Side-chain changes in a minibinder directed at an MHC class I-related protein

Target, a major histocompatibility complex class I-related gene protein-like sequence from Cypriniformes (possibly a single domain): MNIGLGQQKHFLSYKFTADCKANTHPVFKAVCVCDGREIAQYSNEERVWIRSSLTADDWIKAPAEPPESREWFMHQLNTLSNCSDSQCSELHVLQRITGCELEKHSDGTVKSLTVFDEYGFDGEDFIVFNSDALQWIDKNPKAKETQMKWDQQTERNQLLQHYLKTCIHWISTCNNTKK

Starting minibinder, 77 residues: MTEEDKKINKAFKRFGIIYEKIVDLAKEKGKLSPSFFDKLFDKAFKVFFKQLKEGVKTGDLDGSMDEVEKELLELVK

Here is the predicted structure of the unmutated complex.
Amino acid sequence: MNIGLGQQKHFLSYKFTADCKANTHPVFKAVCVCDGREIAQYSNEERVWIRSSLTADDWIKAPAEPPESREWFMHQLNTLSNCSDSQCSELHVLQRITGCELEKHSDGTVKSLTVFDEYGFDGEDFIVFNSDALQWIDKNPKAKETQMKWDQQTERNQLLQHYLKTCIHWISTCNNTKK
Amino acid sequence: MTEEDKKINKAFKRFGIIYEKIVDLAKEKGKLSPSFFDKLFDKAFKVFFKQLKEGVKTGDLDGSMDEVEKELLELVK
């Protein structure tokens, strides 16, 4: 196998999950993954990101998490579920994955960079961002109202496009931290 | 990664911290209704967009983020 001459695809993503159900506190979890390896996780107790396998210096250079906060994510879950923070009538789950996939030519130059920001609700595709078009694409009838609202958030969408474009700098950094 | 790219990344990290603090303050003051939350979110991103552009132009992203914090604090007073 000629692995040393062919470059594989590389990816970096932030993954978020939150759920709510009757008579329980909502549960929030978030991690940052590079090439299948968790490099950081969010601590609910300390309300900060905690690095897993990066040096402190490399973590300072890490890409920011998406600018939307935990509280915003929980607010989206509650809105979609028609419930308050702890008063859902049944289980609902909101999931998000945001980041990029980098493909290189055999000589190490960049072949392509694909960026994504995608949401799932109750286990089904919900809404995805088209970064080139600065538009949200509903994947589920329940997402139509969200799509119309988020398309009008011009400044957020431009910031998100910029944020996603910087992802390439991170992939090389997180792979080098093992040395 | 250029020095500018590093500063912009730091600004995104700082914005997240600022926004979380502002949301917490609004909750403390009893001002965080669902409609106010949506208004605060929309305004916060407009302020950040404006100040990020200004900071890139002037080269002073730290000062621009100080201004973001000041502007957002005014929203919850």
């Amino acid at each position: 196998m000629n692995i040393g001459l062919g470059q594989q695809k590389h990816f970096l993503s932030y993954k978020f999950t939150a759920d709510c159900k009757a008579n329980t506190h909502p549960v929030f979890k978030a991690v940052c993954v590079c090439d299948g390896r968790e490099i950081a996780q969010y601590s609910n107790e300390e309300r900060v990101w905690i690095r897993s396998s990066l040096t402190a210096d490399d973590w300072i250079k890490a890409p920011a998490e998406p600018p939307e906060s935990r509280e915003w994510f929980m607010h989206q879950l509650n809105t979609l579920s028609n419930c308050s923070d702890s008063q859902c009538s049944e289980l609902h789950v909101l999931q998000r994955i945001t980041g990029c996939e980098l493909e290189k030519h055999s000589d190490g130059t960049v072949k392509s960079l694909t960026v994504f920001d995608e949401y799932g609700f109750d286990g089904e595709d919900f809404i995805v961002f088209n970064s080139d078009a600065l538009q949200w694409i509903d994947k589920n009838p329940k997402a139509k109202e969200t799509q119309m609202k988020w398309d009008q958030q011009t400044e957020r969408n431009q910031l998100l496009q910029h944020y996603l474009k910087t992802c390439i700098h991170w992939i090389s950094t997180c792979n080098n931290t093992k040395k | 990664m250029t020095e500018e790219d590093k500063k912009i990344n730091k600004a995104f990290k700082r914005f997240g911290i600022i926004y979380e603090k502002i949301v917490d303050l609004a909750k403390e003051k009893g001002k965080l209704s669902p409609s106010f939350f949506d208004k605060l979110f929309d305004k916060a991103f407009k302020v950040f967009f404006k100040q990020l552009k200004e900071g890139v132009k002037t080269g002073d992203l730290d000062g621009s983020m100080d201004e973001v914090e000041k502007e957002l604090l005014e929203l919850v007073k």

The site comprised target helices bearing Trp72, His75, Arg156, Leu159 and His162, the loop from Ala62 to Ser69, and the strand residues Tyr42 and Arg47. The binder's first helix ran along the loop and reached the strand residues, while its second presented a row of phenylalanines to the loop and helices. All structures and binding effects described here were predicted by computation, and none was measured in the laboratory. Each trial altered the current lead, which was initially the starting design.

1. D24E/F41I changed binder Asp24, which formed a salt bridge with target Arg47 near the like-charged Glu71, and binder Phe41, which lay against target Glu68, Trp72 and Arg156. Following D24E/F41I, predicted binding to the target was reduced. Glu24 kept the same partners, whereas Ile41 reached only target Trp72 and Gln153, and hydrogen bonds from binder Lys13, Asp38 and Asp42 were lost. The smaller side chain at 41 may have been responsible, but the two changes were not separated.

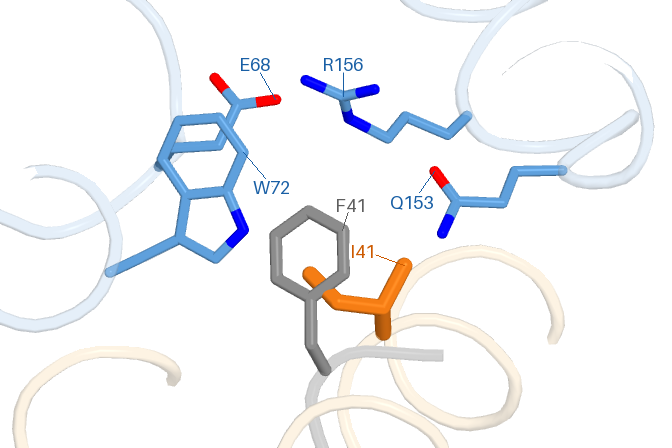
F41I, with the old side chain in gray, the new one in orange, and target Glu68, Trp72, Gln153 and Arg156 in blue. The close-ups each come from a single predicted structure, whose polar contacts are dashed; a bond that most other predictions lack is treated as absent in the text.

2. F41L replaced only the binder ring lying against target Glu68, Trp72 and Arg156. Predicted binding by the F41L variant trailed far behind that of the current lead. Leu41 touched Trp72 alone, binder Phe37 lost its own contact with Trp72, and binder Asp42 lost its hydrogen bond to target Gln153. Hydrophobicity was evidently insufficient, and a broad, flat ring was probably needed to span these side chains.

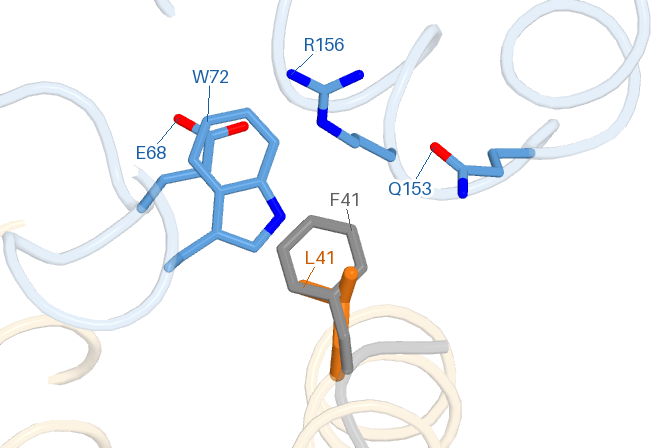
F41L beside target Glu68, Trp72, Gln153 and Arg156.

3. F48Y added a hydroxyl to binder Phe48, which rested on target Leu159. The predicted result for F48Y was a major setback. Tyr48 still met Leu159, but binder Ile8 and Phe12 lost contact with target His162, and binder Phe45 with target Glu68. The hydroxyl found no hydrogen-bond partner on the target and may have disturbed the surrounding nonpolar packing.

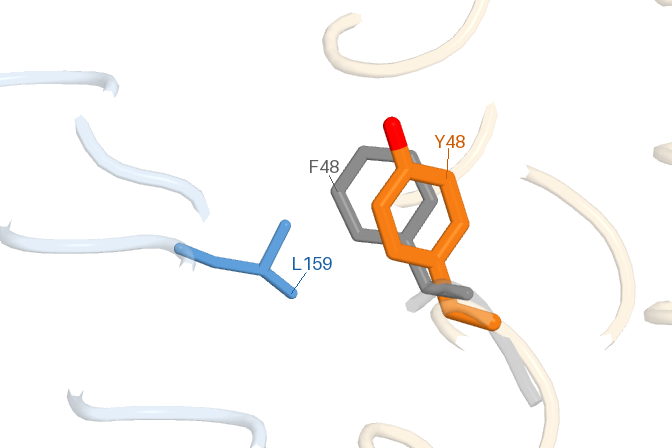
F48Y beside target Leu159.

4. K46Y substituted an aromatic ring for binder Lys46, which lay against target Glu155. Following K46Y, the complex was predicted to be much less stable. The variant could not be placed reliably on the target, so its contacts were unknown. A flexible, positive side chain plausibly suited this acidic neighbor better than a bulky, neutral one.

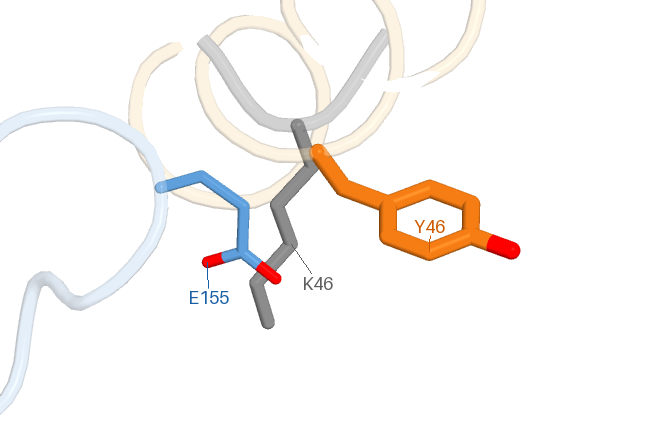
K46Y, overlaid on the earlier design's pose, beside target Glu155.

5. D38G/F41Y altered binder Asp38, which hydrogen-bonded to target His75 and paired with Lys149, and binder Phe41, the ring against target Glu68, Trp72 and Arg156. Following D38G/F41Y, predicted binding was sharply reduced. No dependable binding orientation emerged. Glycine removed the carboxylate and tends to weaken helices, while tyrosine added a hydroxyl at a closely packed position; either could have contributed.

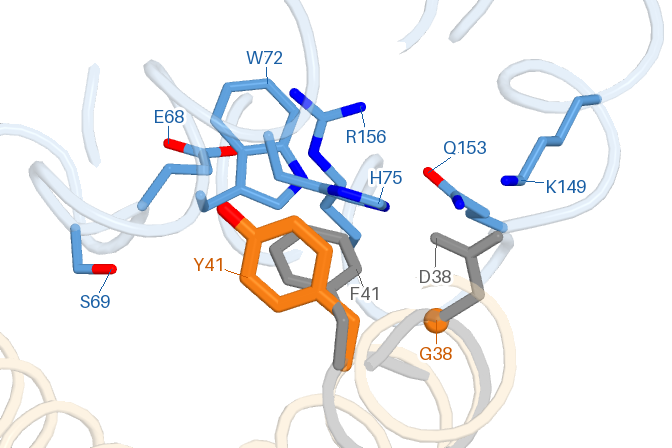
D38G/F41Y, overlaid on the earlier design's pose, with target residues including Glu68, Trp72, His75, Lys149 and Arg156.

6. L25I exchanged binder Leu25, a first-helix residue with no persistent target contact, for its isomer. Predicted binding by the L25I variant surpassed that of the current lead, and the change was carried forward. Ile25 also stayed clear of the target, so the contacts did not explain the gain. Altered packing within the binder was one possibility.

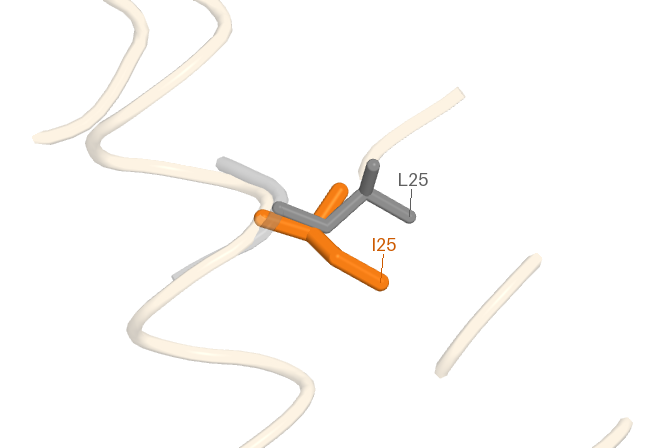
L25I, with no target residue close enough to be drawn.

7. K13R/F49Y changed binder Lys13, which hydrogen-bonded to the target backbone at Trp59 and Ala62 and touched Ala64, and binder Phe49, which lay against target Glu155, Gln158 and Leu159. The predicted result for K13R/F49Y was a large improvement, and both changes joined L25I in the current lead. Arg13 kept the lysine's contacts, adding a hydrogen bond to the backbone of target Pro63 and a salt bridge with Glu65. Tyr49 kept the ring's contacts and hydrogen-bonded to target Gln158. Each change thus added polar interactions without sacrificing packing, although this trial could not apportion the credit.

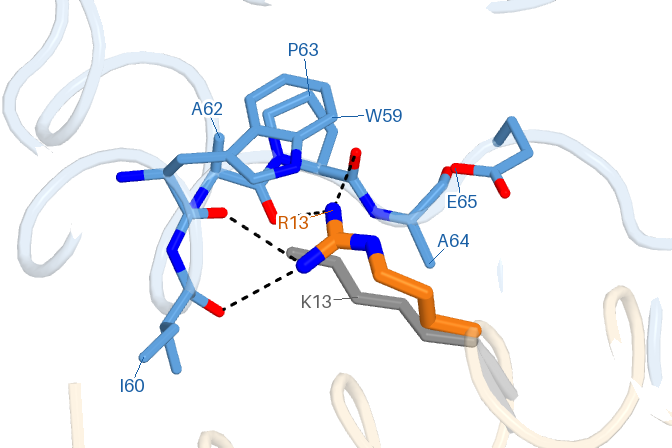
K13R beside target Trp59, Ile60 and Ala62 through Glu65.

8. F41Q/K46R replaced binder Phe41, which now touched target Gln153 as well as Glu68, Trp72 and Arg156, and binder Lys46, next to target Glu155. Following F41Q/K46R, the modelled complex was far less stable. Arg46 formed a salt bridge with Glu155, but Gln41 retained only Trp72, and binder Asp38 lost its hydrogen bond to target His75. By analogy with trial 2, removal of the ring was the likelier cause, although K46R was not examined alone.

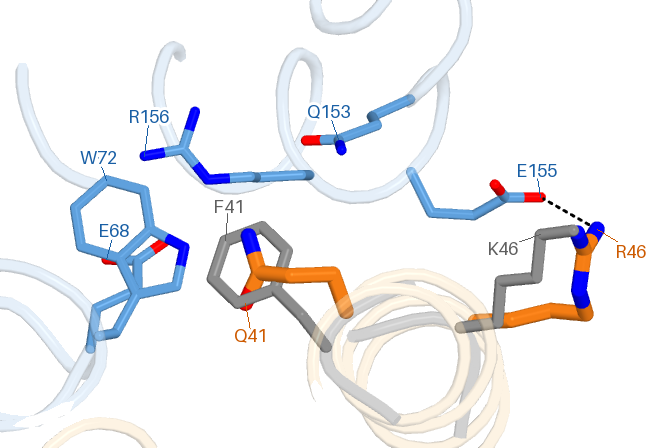
F41Q/K46R beside target Glu68, Trp72, Gln153, Glu155 and Arg156.

9. R13K restored lysine in place of binder Arg13, which engaged target Ala64, Glu65 and the backbone of Trp59, Ala62 and Pro63. Following R13K, predicted binding was greatly reduced. The Pro63 hydrogen bond and Glu65 salt bridge disappeared, as did the hydrogen bond from binder Glu20 to target Tyr42. Because Tyr49 remained, this reversal isolated the value of arginine. Its longer reach and branched guanidinium group probably let it engage backbone carbonyls and a carboxylate together.

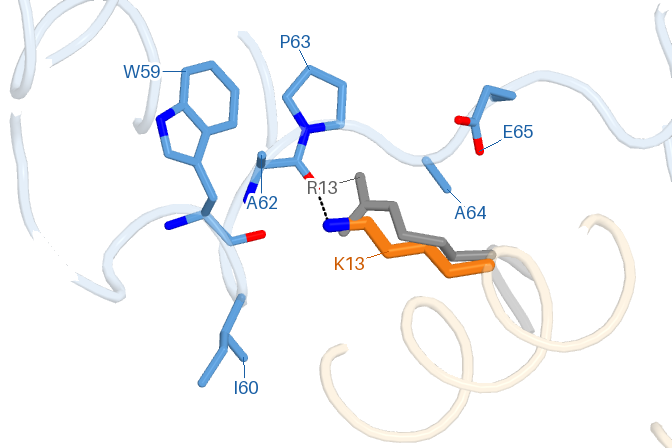
R13K beside target Trp59, Ile60 and Ala62 through Glu65.

10. K27R lengthened binder Lys27, which had paired with target Glu71 in the starting design but made no lasting target contact in the current lead. Predicted binding by the K27R variant trailed that of the current lead. Arg27 formed a salt bridge with Glu71, and binder Phe12 and Phe45 gained contacts, but binder Arg13 lost its salt bridge with target Glu65. The new ion pair may have been a poor exchange for the old.

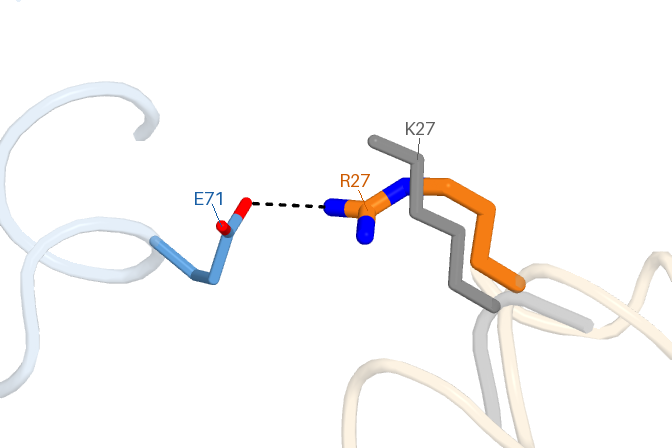
K27R beside target Glu71.

11. G16A/E20D changed binder Gly16, which only grazed target Pro67, and binder Glu20, which hydrogen-bonded to target Tyr42, paired with Arg47 and touched Ser69, close to the like-charged Glu71. The predicted result for G16A/E20D was a setback. Ala16 met target Ser69. Asp20 kept the Arg47 salt bridge and hydrogen-bonded to Ser69 and the Glu71 backbone, but no longer reached Tyr42. Binder Phe37 also lost contact with target Trp72. These losses may have outweighed the new contacts.

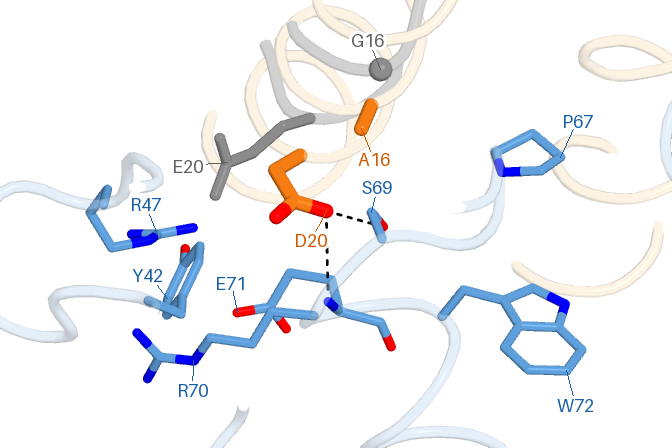
G16A/E20D with target residues including Tyr42, Arg47, Pro67, Ser69 and Glu71.

12. F41L/Q51M replaced binder Phe41, set against target Glu68, Trp72, Gln153 and Arg156, and binder Gln51, which had no consistent target partner. Following F41L/Q51M, the complex was predicted to be much less stable. Leu41 again touched only Trp72, and Met51 formed no stable contact. The resemblance to trial 2 suggested that loss of the ring was enough to explain the result.

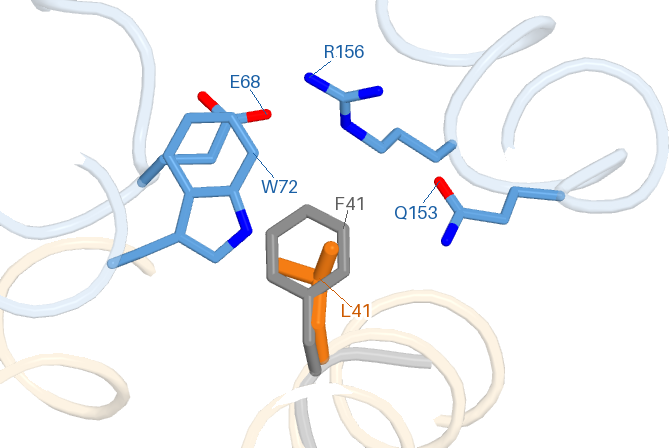
F41L beside target Glu68, Trp72, Gln153 and Arg156.

13. E20D/L32A shortened binder Glu20, the partner of target Tyr42, Arg47 and Ser69, and binder Leu32, a loop residue that did not regularly touch the target. Following E20D/L32A, predicted binding was strongly reduced. Asp20 bonded to target Ser69 and the Glu71 backbone but lost both Tyr42 and Arg47, and binder Arg13 lost its salt bridge with target Glu65. Ala32 remained out of contact, so any effect it had was presumably indirect.

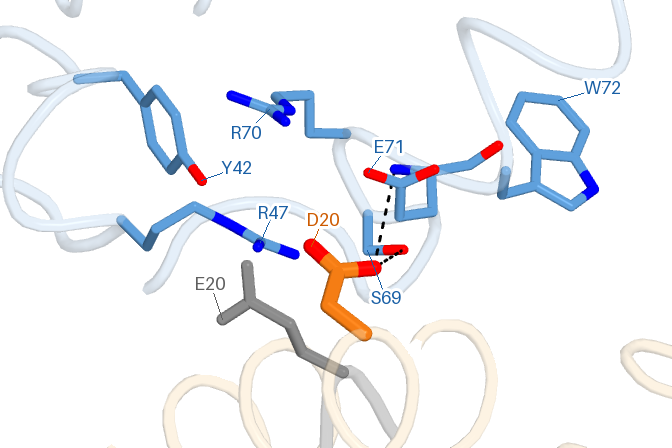
E20D with target residues including Tyr42, Arg47, Ser69 and Glu71.

14. F45L removed the ring of binder Phe45, which lay against target Pro67, Glu68 and Arg156. Predicted binding by the F45L variant fell far short of that of the current lead. Leu45 kept Pro67 and Arg156 and gained target Leu159, but lost Glu68, while the salt bridge from binder Arg13 to target Glu65 broke. An aromatic face probably filled the space between the target's loop and helix better than a branched chain.

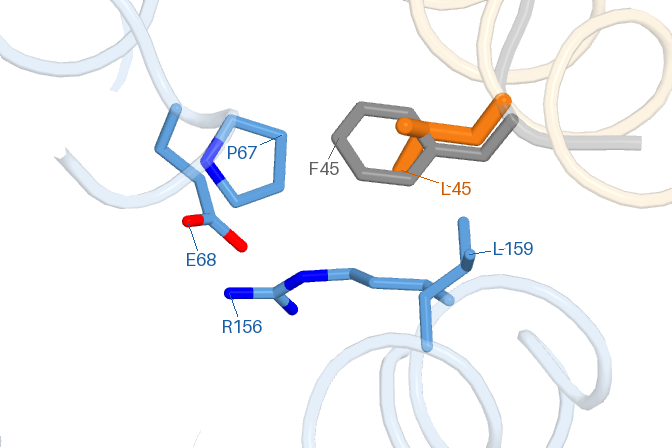
F45L beside target Pro67, Glu68, Arg156 and Leu159.

15. E20D alone shortened the binder carboxylate that engaged target Tyr42, Arg47 and Ser69. The predicted result for E20D was a setback. Asp20 again turned to target Ser69 and the Glu71 backbone, giving up Tyr42 and Arg47. Every Asp20 variant lost the Tyr42 hydrogen bond, which suggested that glutamate's extra methylene supplied necessary reach. The larger decline in trial 13 further implied a cost for L32A, perhaps through weaker packing within the binder.

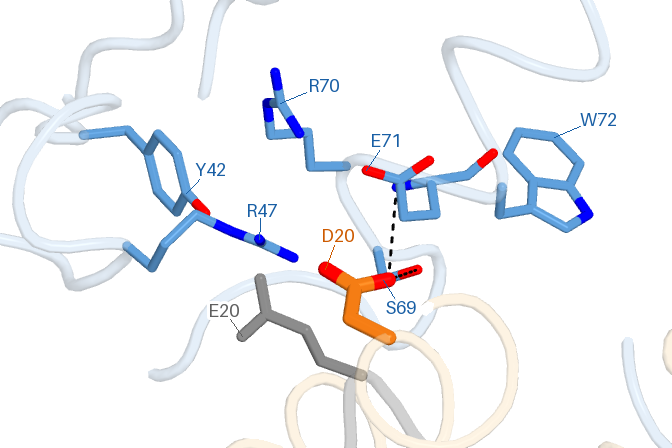
E20D with target residues including Tyr42, Arg47, Ser69 and Glu71.

16. D24Q/F45E neutralized binder Asp24, the salt-bridge partner of target Arg47, and put a carboxylate in place of binder Phe45, which lay against target Pro67, Glu68 and Arg156. Following D24Q/F45E, the modelled complex was far less stable. Its arrangement was too uncertain for contacts to be assigned. Loss of the ring, repulsion from target Glu68 and loss of the ion pair were all plausible causes.

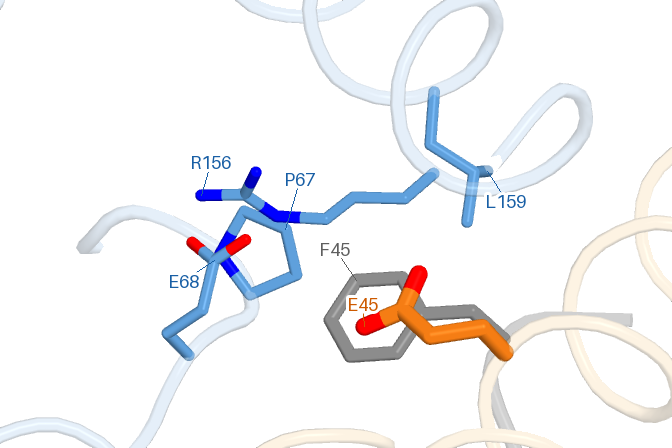
F45E, overlaid on the earlier design's pose, beside target Pro67, Glu68, Arg156 and Leu159.

17. P34L replaced binder Pro34, a second-helix residue in marginal contact with target His75. Following P34L, predicted binding was reduced. Leu34 settled against His75, but binder Phe37 lost target Glu71 and Trp72, and binder Arg13 lost its salt bridge with target Glu65. The added bulk may have shifted the binder, trading established contacts for less useful ones.

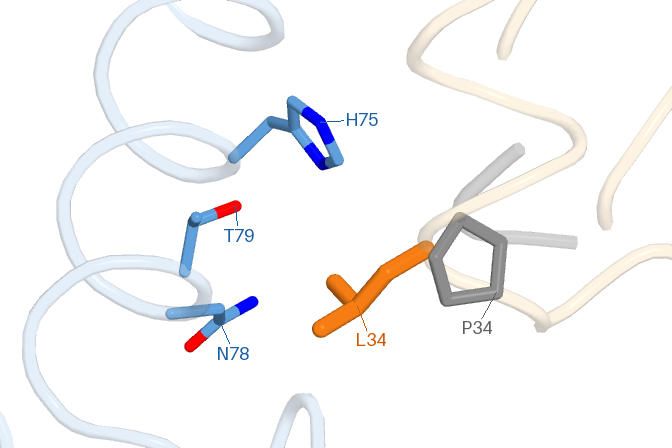
P34L beside target His75, Asn78 and Thr79.

The best design overall carried K13R/L25I/F49Y. Its predicted binding far exceeded that of the starting design, and its interface was modelled with confidence.

Final sequence: MTEEDKKINKAFRRFGIIYEKIVDIAKEKGKLSPSFFDKLFDKAFKVFYKQLKEGVKTGDLDGSMDEVEKELLELVK

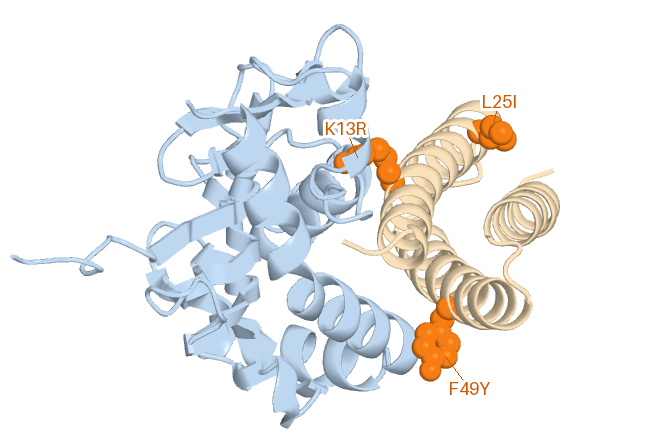
The final complex, with the target in pale blue, the binder in pale orange, and side chains that differ from the start as orange spheres.

Against this target, the predictions favored an aromatic core flanked by polar side chains with adequate reach. Binder positions 41 and 45 preferred phenylalanine against target Glu68 and Arg156, with 41 also covering Trp72 and 45 covering Pro67. Position 48 preferred phenylalanine over tyrosine beside target Leu159. Binder Phe12 and Phe37 extended this surface but were not varied.

Around the core, the predictions favored arginine at binder position 13, for the target's backbone and Glu65, and glutamate at 20, for target Tyr42 and Arg47. Lysine was preferred to tyrosine at 46, beside target Glu155, and isoleucine to leucine at 25, away from the interface. The best design also held Tyr49 against target Gln158, Asp24 against Arg47, and Asp38 against His75 and Lys149, although their individual contributions were not isolated.

The predictions argued against replacing the core rings with smaller or polar side chains, shortening Arg13 or Glu20, and probably trimming Leu32. They also disfavored arginine at 27 and leucine at 34, where a new contact came with the loss of existing ones.